Minibinder design against a Mobiluncus GNAT-family acetyltransferase

Target, the acetyltransferase or one domain of it: MTVNVRPPEVQDAAGMGVAHARMWLALYGKFIDPKYLGRFDEAVLVDQWHRLLTSDPAGRRIAIAVEHGRVIGIAMTVPTIRTENVTPPARDREVSMHYLMPEYQGRGIGRRLLEYVIGPREPAQLWLPSGYEGEKRAHRIYRRAGFLSDGAVTGREVNYGLTLNRMVR

Starting binder, 73 residues: KIVDVLEWKYPGARLVDAVYVPDDDDDDDDDYYVAALEFGDGEILYYLLREDDDGRPVLREISEEEALRRVRR

In silico complex, binder last:
Amino acid sequence: MTVNVRPPEVQDAAGMGVAHARMWLALYGKFIDPKYLGRFDEAVLVDQWHRLLTSDPAGRRIAIAVEHGRVIGIAMTVPTIRTENVTPPARDREVSMHYLMPEYQGRGIGRRLLEYVIGPREPAQLWLPSGYEGEKRAHRIYRRAGFLSDGAVTGREVNYGLTLNRMVR
Amino acid sequence: KIVDVLEWKYPGARLVDAVYVPDDDDDDDDDYYVAALEFGDGEILYYLLREDDDGRPVLREISEEEALRRVRR
């Protein structure tokens, strides 16, 4: 078994930025307006990850999946941030990122990433995008992890035109 | 810094401006930032960023008109 799930270190920032850009495009690229495709600049994301990994964690929990020295998955949970013009938080912890390269799906890696960043019984929420090919698979993964849709929906344009549906456990 | 919240809340978006707006009345609890965040289509969204009593960030999306009004004070 060659996939290792672990917390990142600052030297992982370059690999994380590259992987983040590629995973986003691989998962969502054909479902978003093509004009957004240039916004997933690897160098920008490398710089952002470097700053994040060298700053105070502020309650963030991060895990990466690595195979042959290459980052192929990222998960992060954070304390939920209150936004006054959005549906109030249902939980104090939020899964803010849960990405896995499509070719690595179906091998339990996504579950391993999630379990690294939230406790097995820890209450949490997440916003699941709708309208992309992997939606039903992601929904099943979260259901098996104990999440249920609570009916909250946001159409915030910050997600490149994708509607988000909240799941809670 | 409080404005760093925007970069990890909206990965891939760029923080293009942030203006600190000090409270100019006596109670001084209401300092905040007006921030501009550029998204993939070139659209810029504006936010009011402040801290609650526990030091935690609180966001409010605001219009461009409100953002300009607040920074021109």

The site spans target helices, strands and loops. On the binder's first helix, Trp8 rests against target Arg60, Val78 and Ile81, and Glu7 forms a salt bridge with target Arg51. Binder Pro11 meets target His20 and Met97, while Leu59, in the binder's fourth strand, pairs backbone to backbone with target Arg82 and Glu84. All structures and binding outcomes here are computed rather than measured. Each step mutates the current lead, the best design so far.

Step 1. According to the prediction, the Asp4Tyr and Gly40Ala variant binds about as well as the starting design. Tyr4, in the binder's helix, only grazes target Arg51, and Ala40, in a loop, settles against target Arg39, which the glycine had brushed. These additions seem too small to matter, and neither is kept.

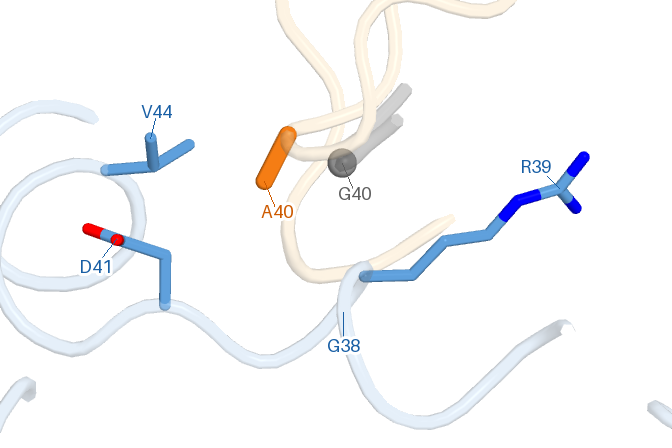
Gly40Ala near target Arg39, with the old binder overlaid on the new pose; close-ups show old side chains in gray, new ones in orange and target residues in blue. Throughout, dashed lines are the polar contacts of just the one model drawn; the text counts only contacts that most of the models share.

Step 2. Phe39Glu, Pro57Lys and Leu59Ala yield a binder expected to grip far less firmly than the current lead. Phe39 lay lightly against target Arg39 and Pro57 against target Ile81 and Arg82, while Leu59 supplied the backbone pairing. The variant cannot be placed reliably, so its contacts are unknown. A disturbed fourth strand is one possible cause.

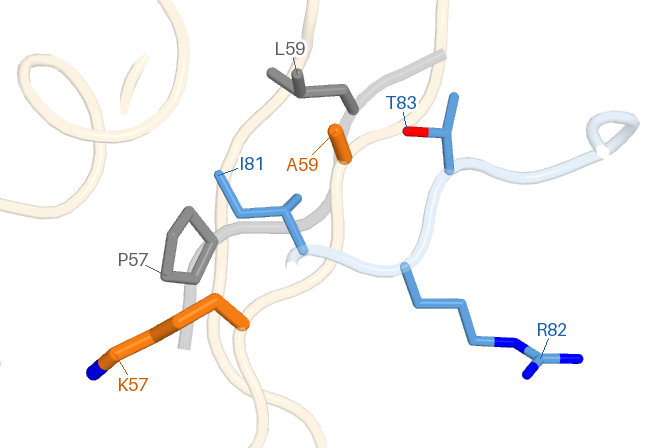
Leu59Ala and Pro57Lys beside target Ile81, Arg82 and Thr83.

Step 3. The Trp8Gln, Gly40Trp and Glu61Val variant is modelled as a better binder and becomes the current lead. The pose shifts. Gln8 gives up target Ile81 but hydrogen-bonds to target Arg60 and makes a backbone hydrogen bond with target Ser96. Trp40 reaches the aromatic target residues Trp24, Phe40 and Tyr160, a natural match for its broad ring. Val61 trades a salt bridge to target Arg156 for a backbone hydrogen bond with target Asn85. Any of the three could contribute.

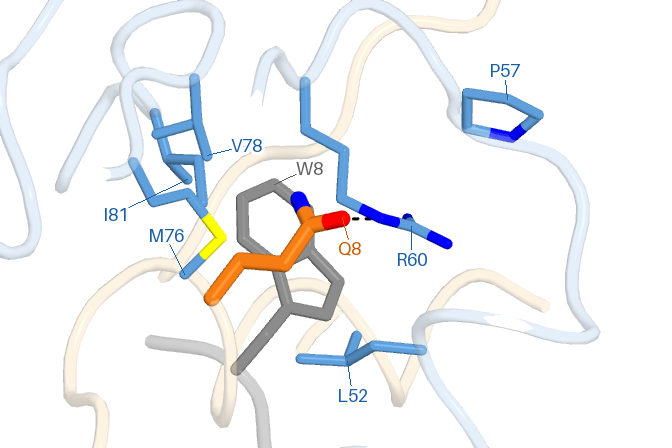
Trp8Gln among target Leu52, Arg60, Met76, Val78 and Ile81.

Step 4. For Pro11Phe, Pro57Gln and Leu59Arg, the computed call is far worse, with no dependable pose. In the current lead, Pro11 sits against target Met76, Ser96 and Met97, and Pro57 and Leu59 both cover target Ile81. Removing two rigid prolines and putting a charge beside a nonpolar patch may each be costly.

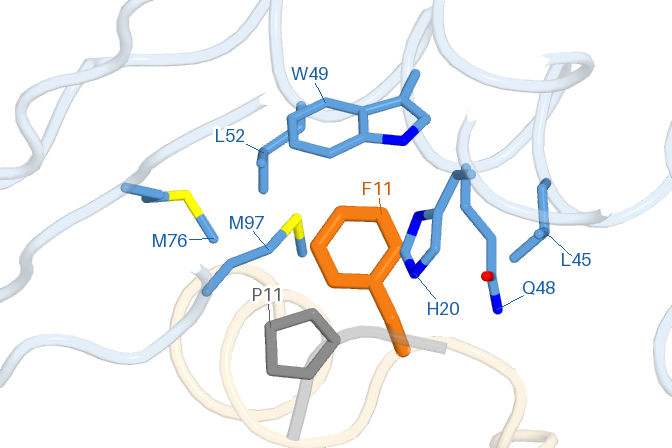
Pro11Phe with target His20, Trp49, Met76 and Met97.

Step 5. With Lys1Ser and Asp4Tyr, predicted binding improves, and both are carried forward. Position 1 has no stable target contact before or after. Asp4 only skimmed target Leu52 and Ser55, whereas Tyr4 lies against target Arg51 and Ser55, and an aromatic ring suits the flat end of an arginine. The same tyrosine made little contact in step 1, so its value may depend on the shifted pose, though Ser1 could also contribute.

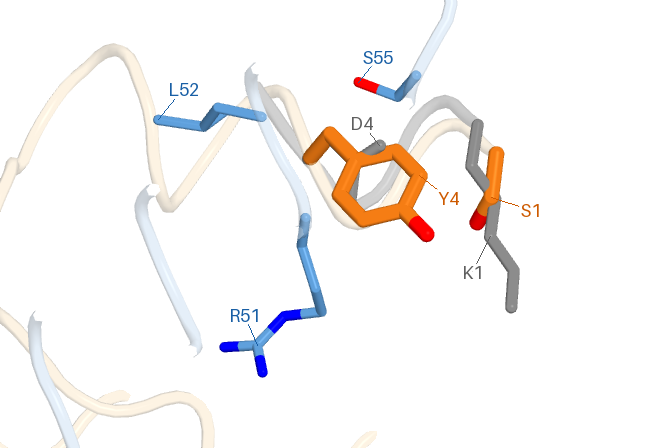
Asp4Tyr and Lys1Ser, with target Arg51, Leu52 and Ser55.

Step 6. The modelled effect of Glu7Phe, Glu38Phe and Tyr47Trp is unfavorable. Phe7 reaches target His20, Gln48, Trp49 and Leu52, Phe38 meets target Tyr36 and Arg39, and position 47 stays marginal. However, the glutamates' salt bridges to target Arg51 and Arg39 disappear, as do backbone hydrogen bonds from binder Gly12 and Ala13 to target Gln48. The added packing apparently does not repay these losses.

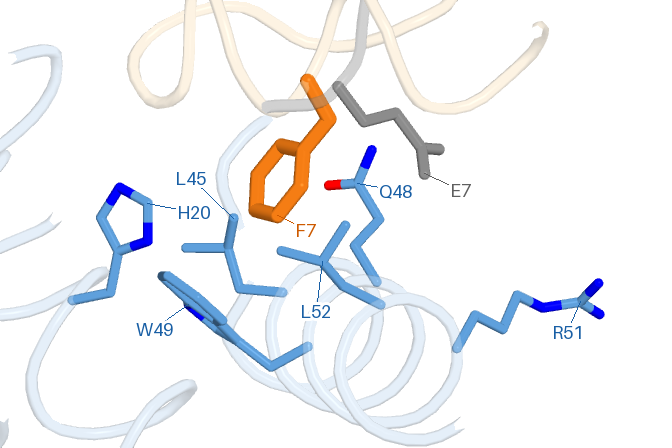
Glu7Phe with target His20, Gln48, Trp49, Arg51 and Leu52.

Step 7. According to the prediction, the Gln8Arg, Arg14Ile and Leu59Phe variant binds far worse than the current lead, and its placement is uncertain. Gln8 had hydrogen-bonded to target Arg60, which an arginine might repel. Phenylalanine may also fit poorly where Leu59 met target Ile81 and Thr83. Any benefit from removing binder Arg14's charge near target Arg39 is hidden.

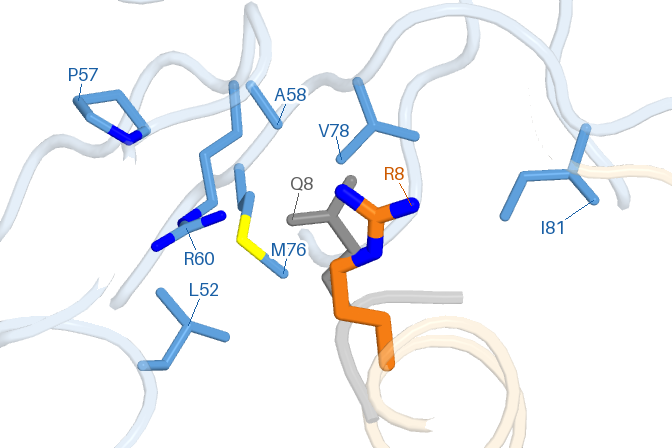
Gln8Arg near target Arg60, Met76 and Val78.

Step 8. Val5Asp and Gln8Phe yield a binder predicted to grip more firmly, and it becomes the current lead. The pose shifts again. Position 5 leaves target Ile81 and forms a salt bridge with target Arg60, the former partner of Gln8. Phe8 enters a pocket of target His20, Gln48, Trp49, Leu52, Met76 and Met97. The pair plausibly divides the work, with the acid satisfying the arginine and the ring filling a largely hydrophobic hollow.

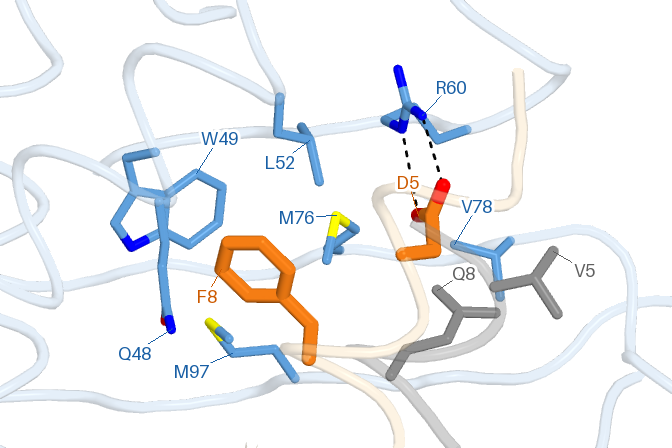
Gln8Phe and Val5Asp with target Trp49, Leu52, Arg60 and Met97, the old binder overlaid on the new pose.

Step 9. The Pro11Ala, Arg56Leu and Pro57Val variant is modelled as a far worse binder, with no trustworthy pose. Leucine cannot keep Arg56's salt bridge to target Asp92. Pro11 had rested on target Trp24 and Tyr160, and Pro57 on target Pro79 and Ile81, so packing and backbone rigidity may suffer too.

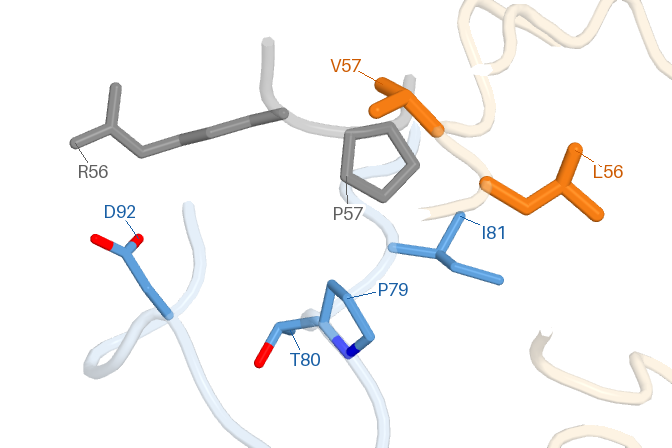
Pro57Val and Arg56Leu near target Pro79, Ile81 and Asp92, the variant overlaid on the earlier pose.

Step 10. For Glu7Asp, Arg56Lys and Arg60Gln, the computed call is worse. Asp7 and Lys56 keep the salt bridges to target Arg51 and Asp92, and binder Gln60 still touches target Glu84, so the mutated positions explain little. Elsewhere, binder Pro11 loses its packing against target Trp24 and Tyr160, and binder Ala13 its hydrogen bond to target Gln48. Side-chain length may matter along with charge.

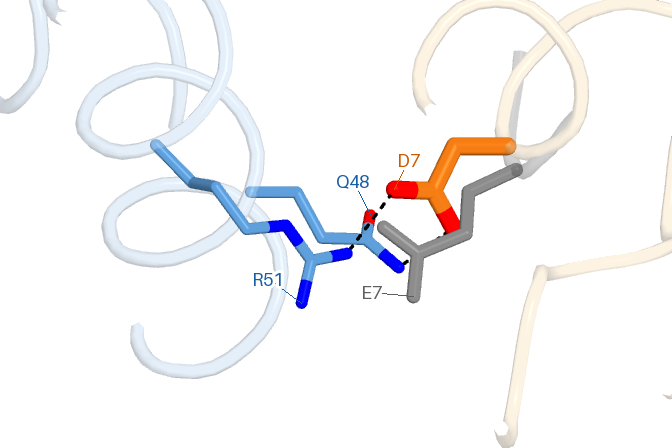
Glu7Asp beside target Gln48 and Arg51.

Step 11. With Phe8Tyr and Pro57Ser, predicted binding worsens sharply. The pose shifts, and Tyr8 touches target Leu52 and Arg60 while leaving the rest of the pocket, perhaps because its hydroxyl is costly to bury. Ser57 keeps the backbone bond to target Arg82 but loses target Pro79, so either mutation may be responsible.

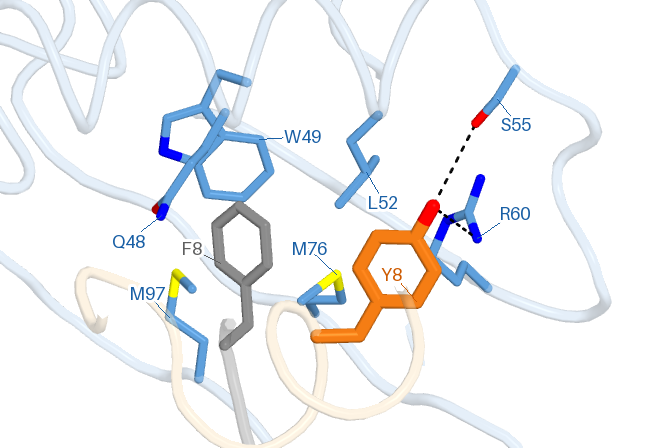
Phe8Tyr with target Trp49, Leu52, Arg60, Met76 and Met97.

Step 12. The modelled effect of Tyr10Arg, Gly12Ser and Trp40Phe is strongly unfavorable. Tyr10 had covered target Val158, Trp40 had met target Ile32, Tyr36 and Tyr160, and Gly12 had skirted target Arg39, Phe40 and Tyr160. Arginine may suit the valine poorly and serine may crowd the loop, but without a reliable pose these are guesses.

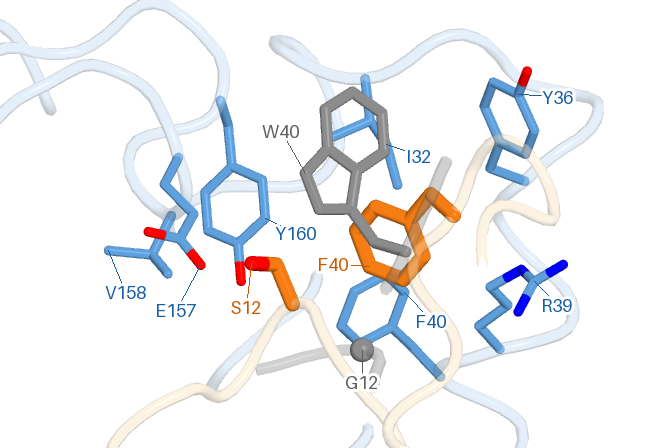
Trp40Phe and Gly12Ser near target Tyr36, Arg39, Phe40 and Tyr160, the variant overlaid on the earlier pose.

Step 13. According to the prediction, the Tyr4Ile, Tyr10Leu and Trp40Ser variant binds far worse than the current lead. Ile4 loses target Arg51, Leu10 only brushes target Val158 and Gln48, and Ser40 exchanges the tryptophan's packing for a hydrogen bond to the backbone of target Gly38. The pose shifts and binder Phe8 loses target His20 and Met76, suggesting that the three rings together had helped seat it.

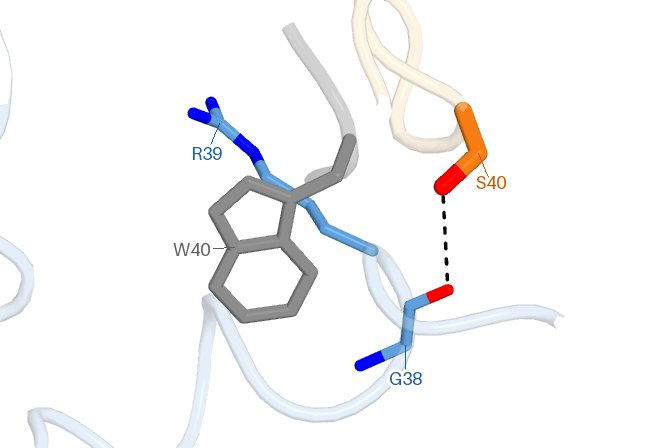
Trp40Ser with target Gly38 and Arg39, the old binder overlaid on the new pose.

Step 14. Glu7Leu and Tyr10Trp yield a binder expected to hold far less firmly. Leu7 stays against target Gln48 but cannot form the salt bridge to target Arg51. Trp10 spreads from target Val158 onto Glu157 and Tyr160, while binder Pro11 loses target Trp24. As in step 6, more nonpolar contact does not appear to compensate for lost polar bonds.

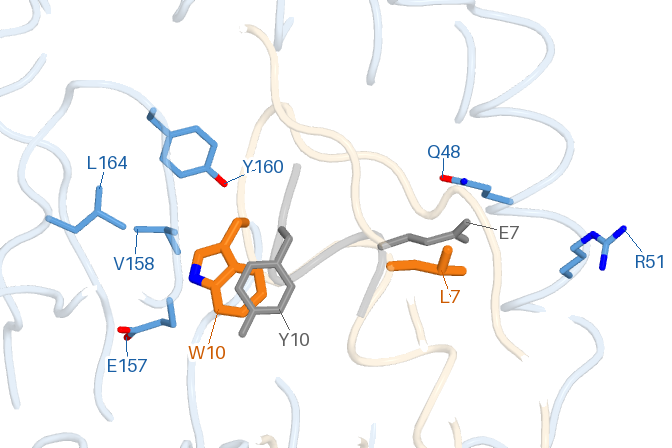
Tyr10Trp and Glu7Leu with target Gln48, Arg51, Val158 and Tyr160.

Step 15. The Phe8Arg and Tyr10Trp variant is modelled as a far worse binder and has no clear placement. Arginine would bring a charge to the hydrophobic pocket that Phe8 filled, a likely penalty. Trp10, which replaces the tyrosine against target Val158, also appeared in step 14 and may share the blame.

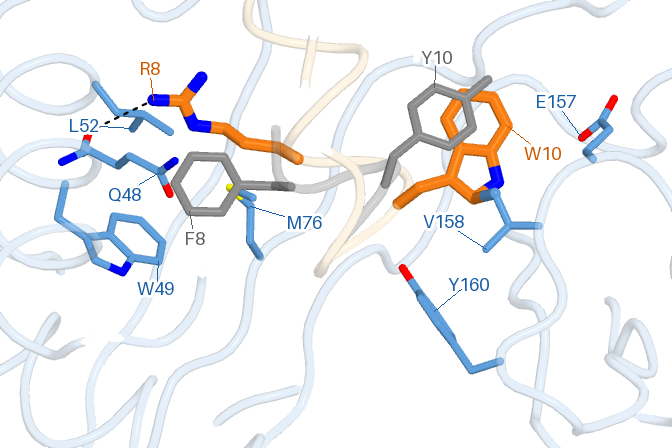
Phe8Arg and Tyr10Trp with target Trp49, Leu52, Met76 and Val158.

Step 16. For Glu7Asn and Val58Arg, the computed call is far worse. Neutral asparagine cannot replace the salt bridge to target Arg51. Val58 had lain against target Arg82 and Glu84, where an arginine would face both like and opposite charges. No convincing pose emerges to distinguish these effects.

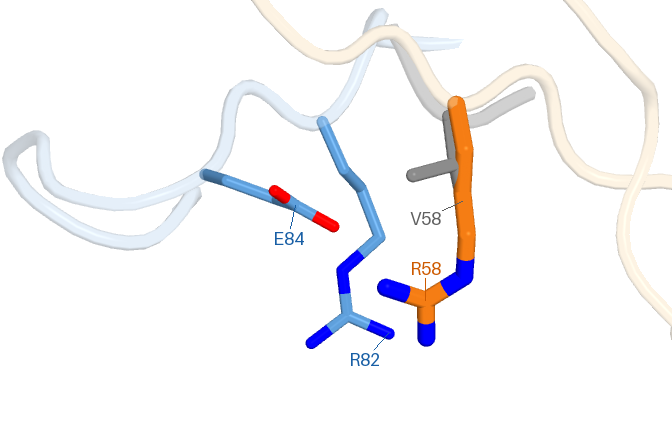
Val58Arg beside target Arg82 and Glu84.

Step 17. With Arg14Ile, Trp40Ala and Leu45Arg, predicted binding improves, and all three are kept. Ile14 rests against target Arg39, plausibly relieving repulsion between two arginines. Ala40 loses target Ile32 but retains target Tyr36 and Tyr160, so a large ring seems dispensable here. Position 45 makes no lasting target contact either way. Ile14 was also present in step 7, which hints that the other mutations caused that decline.

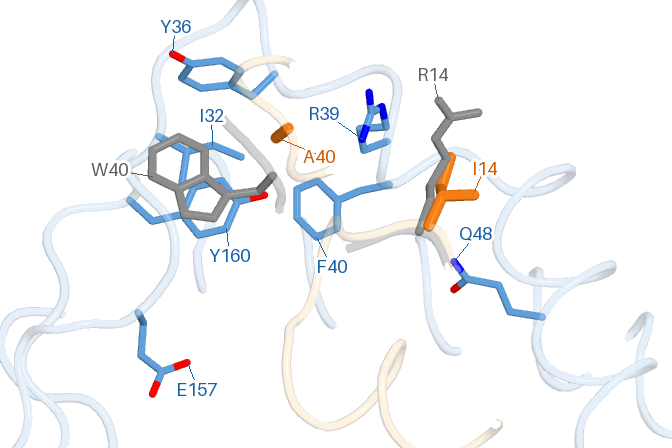
Trp40Ala and Arg14Ile with target Ile32, Tyr36, Arg39 and Tyr160.

Step 18. The modelled effect of Pro11Val, Ala40Val and Pro57Thr is unfavorable. Both valines touch more of the target, Val11 adding target Trp24 and Tyr28, and Val40 adding target Ile32 and Arg39. Thr57, however, loses target Pro79, and binder Arg56 no longer packs against target Asp92. The prolines' shape may be worth more than the extra contact.

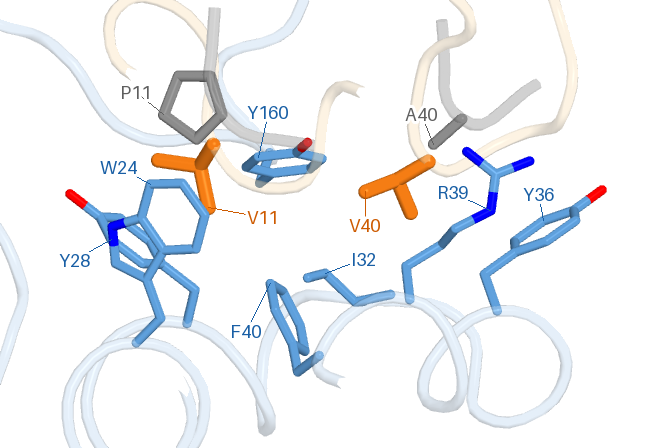
Pro11Val and Ala40Val among target Trp24, Tyr28, Tyr36, Phe40 and Tyr160.

The best design comes from step 17 and is predicted to bind far better than the start. Its net mutations are Lys1Ser, Asp4Tyr, Val5Asp, Trp8Phe, Arg14Ile, Gly40Ala, Leu45Arg and Glu61Val.

Final binder: SIVYDLEFKYPGAILVDAVYVPDDDDDDDDDYYVAALEFADGEIRYYLLREDDDGRPVLRVISEEEALRRVRR

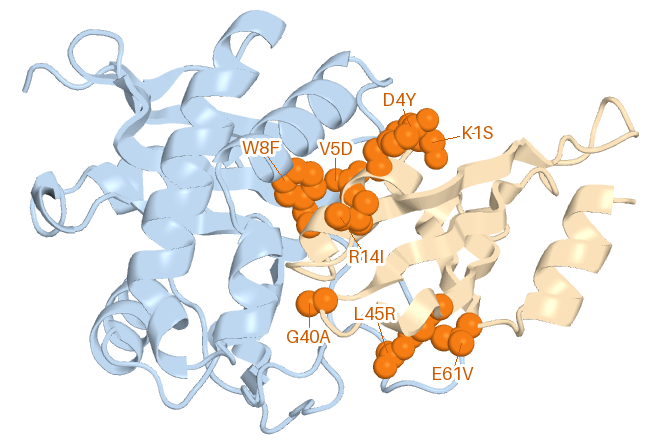
The final complex, with the target in pale blue, the binder in pale orange and side chains that differ from the start as orange spheres.

The predictions favor a binder helix that places Phe8 in the target pocket around Trp49, Leu52, Met76 and Met97, with Asp5 and Glu7 pairing with target Arg60 and Arg51, and Tyr4 lying against target Arg51. Near target Arg39 they favor an acid at binder position 38 and a nonpolar residue at 14, and alanine suffices at 40. Along the fourth strand they favor Arg56 facing target Asp92, and Pro57 and Leu59 covering target Ile81 while their backbone pairs with the target loop at Arg82 and Glu84.

Since every step combines mutations, these preferences are inferences. On that footing, the predictions argue against a charge or hydroxyl in the pocket at binder position 8, added positive charge at 57 to 59, and replacing binder Glu7, Tyr10, Pro11 or Pro57, even when the substitute touches more of the target.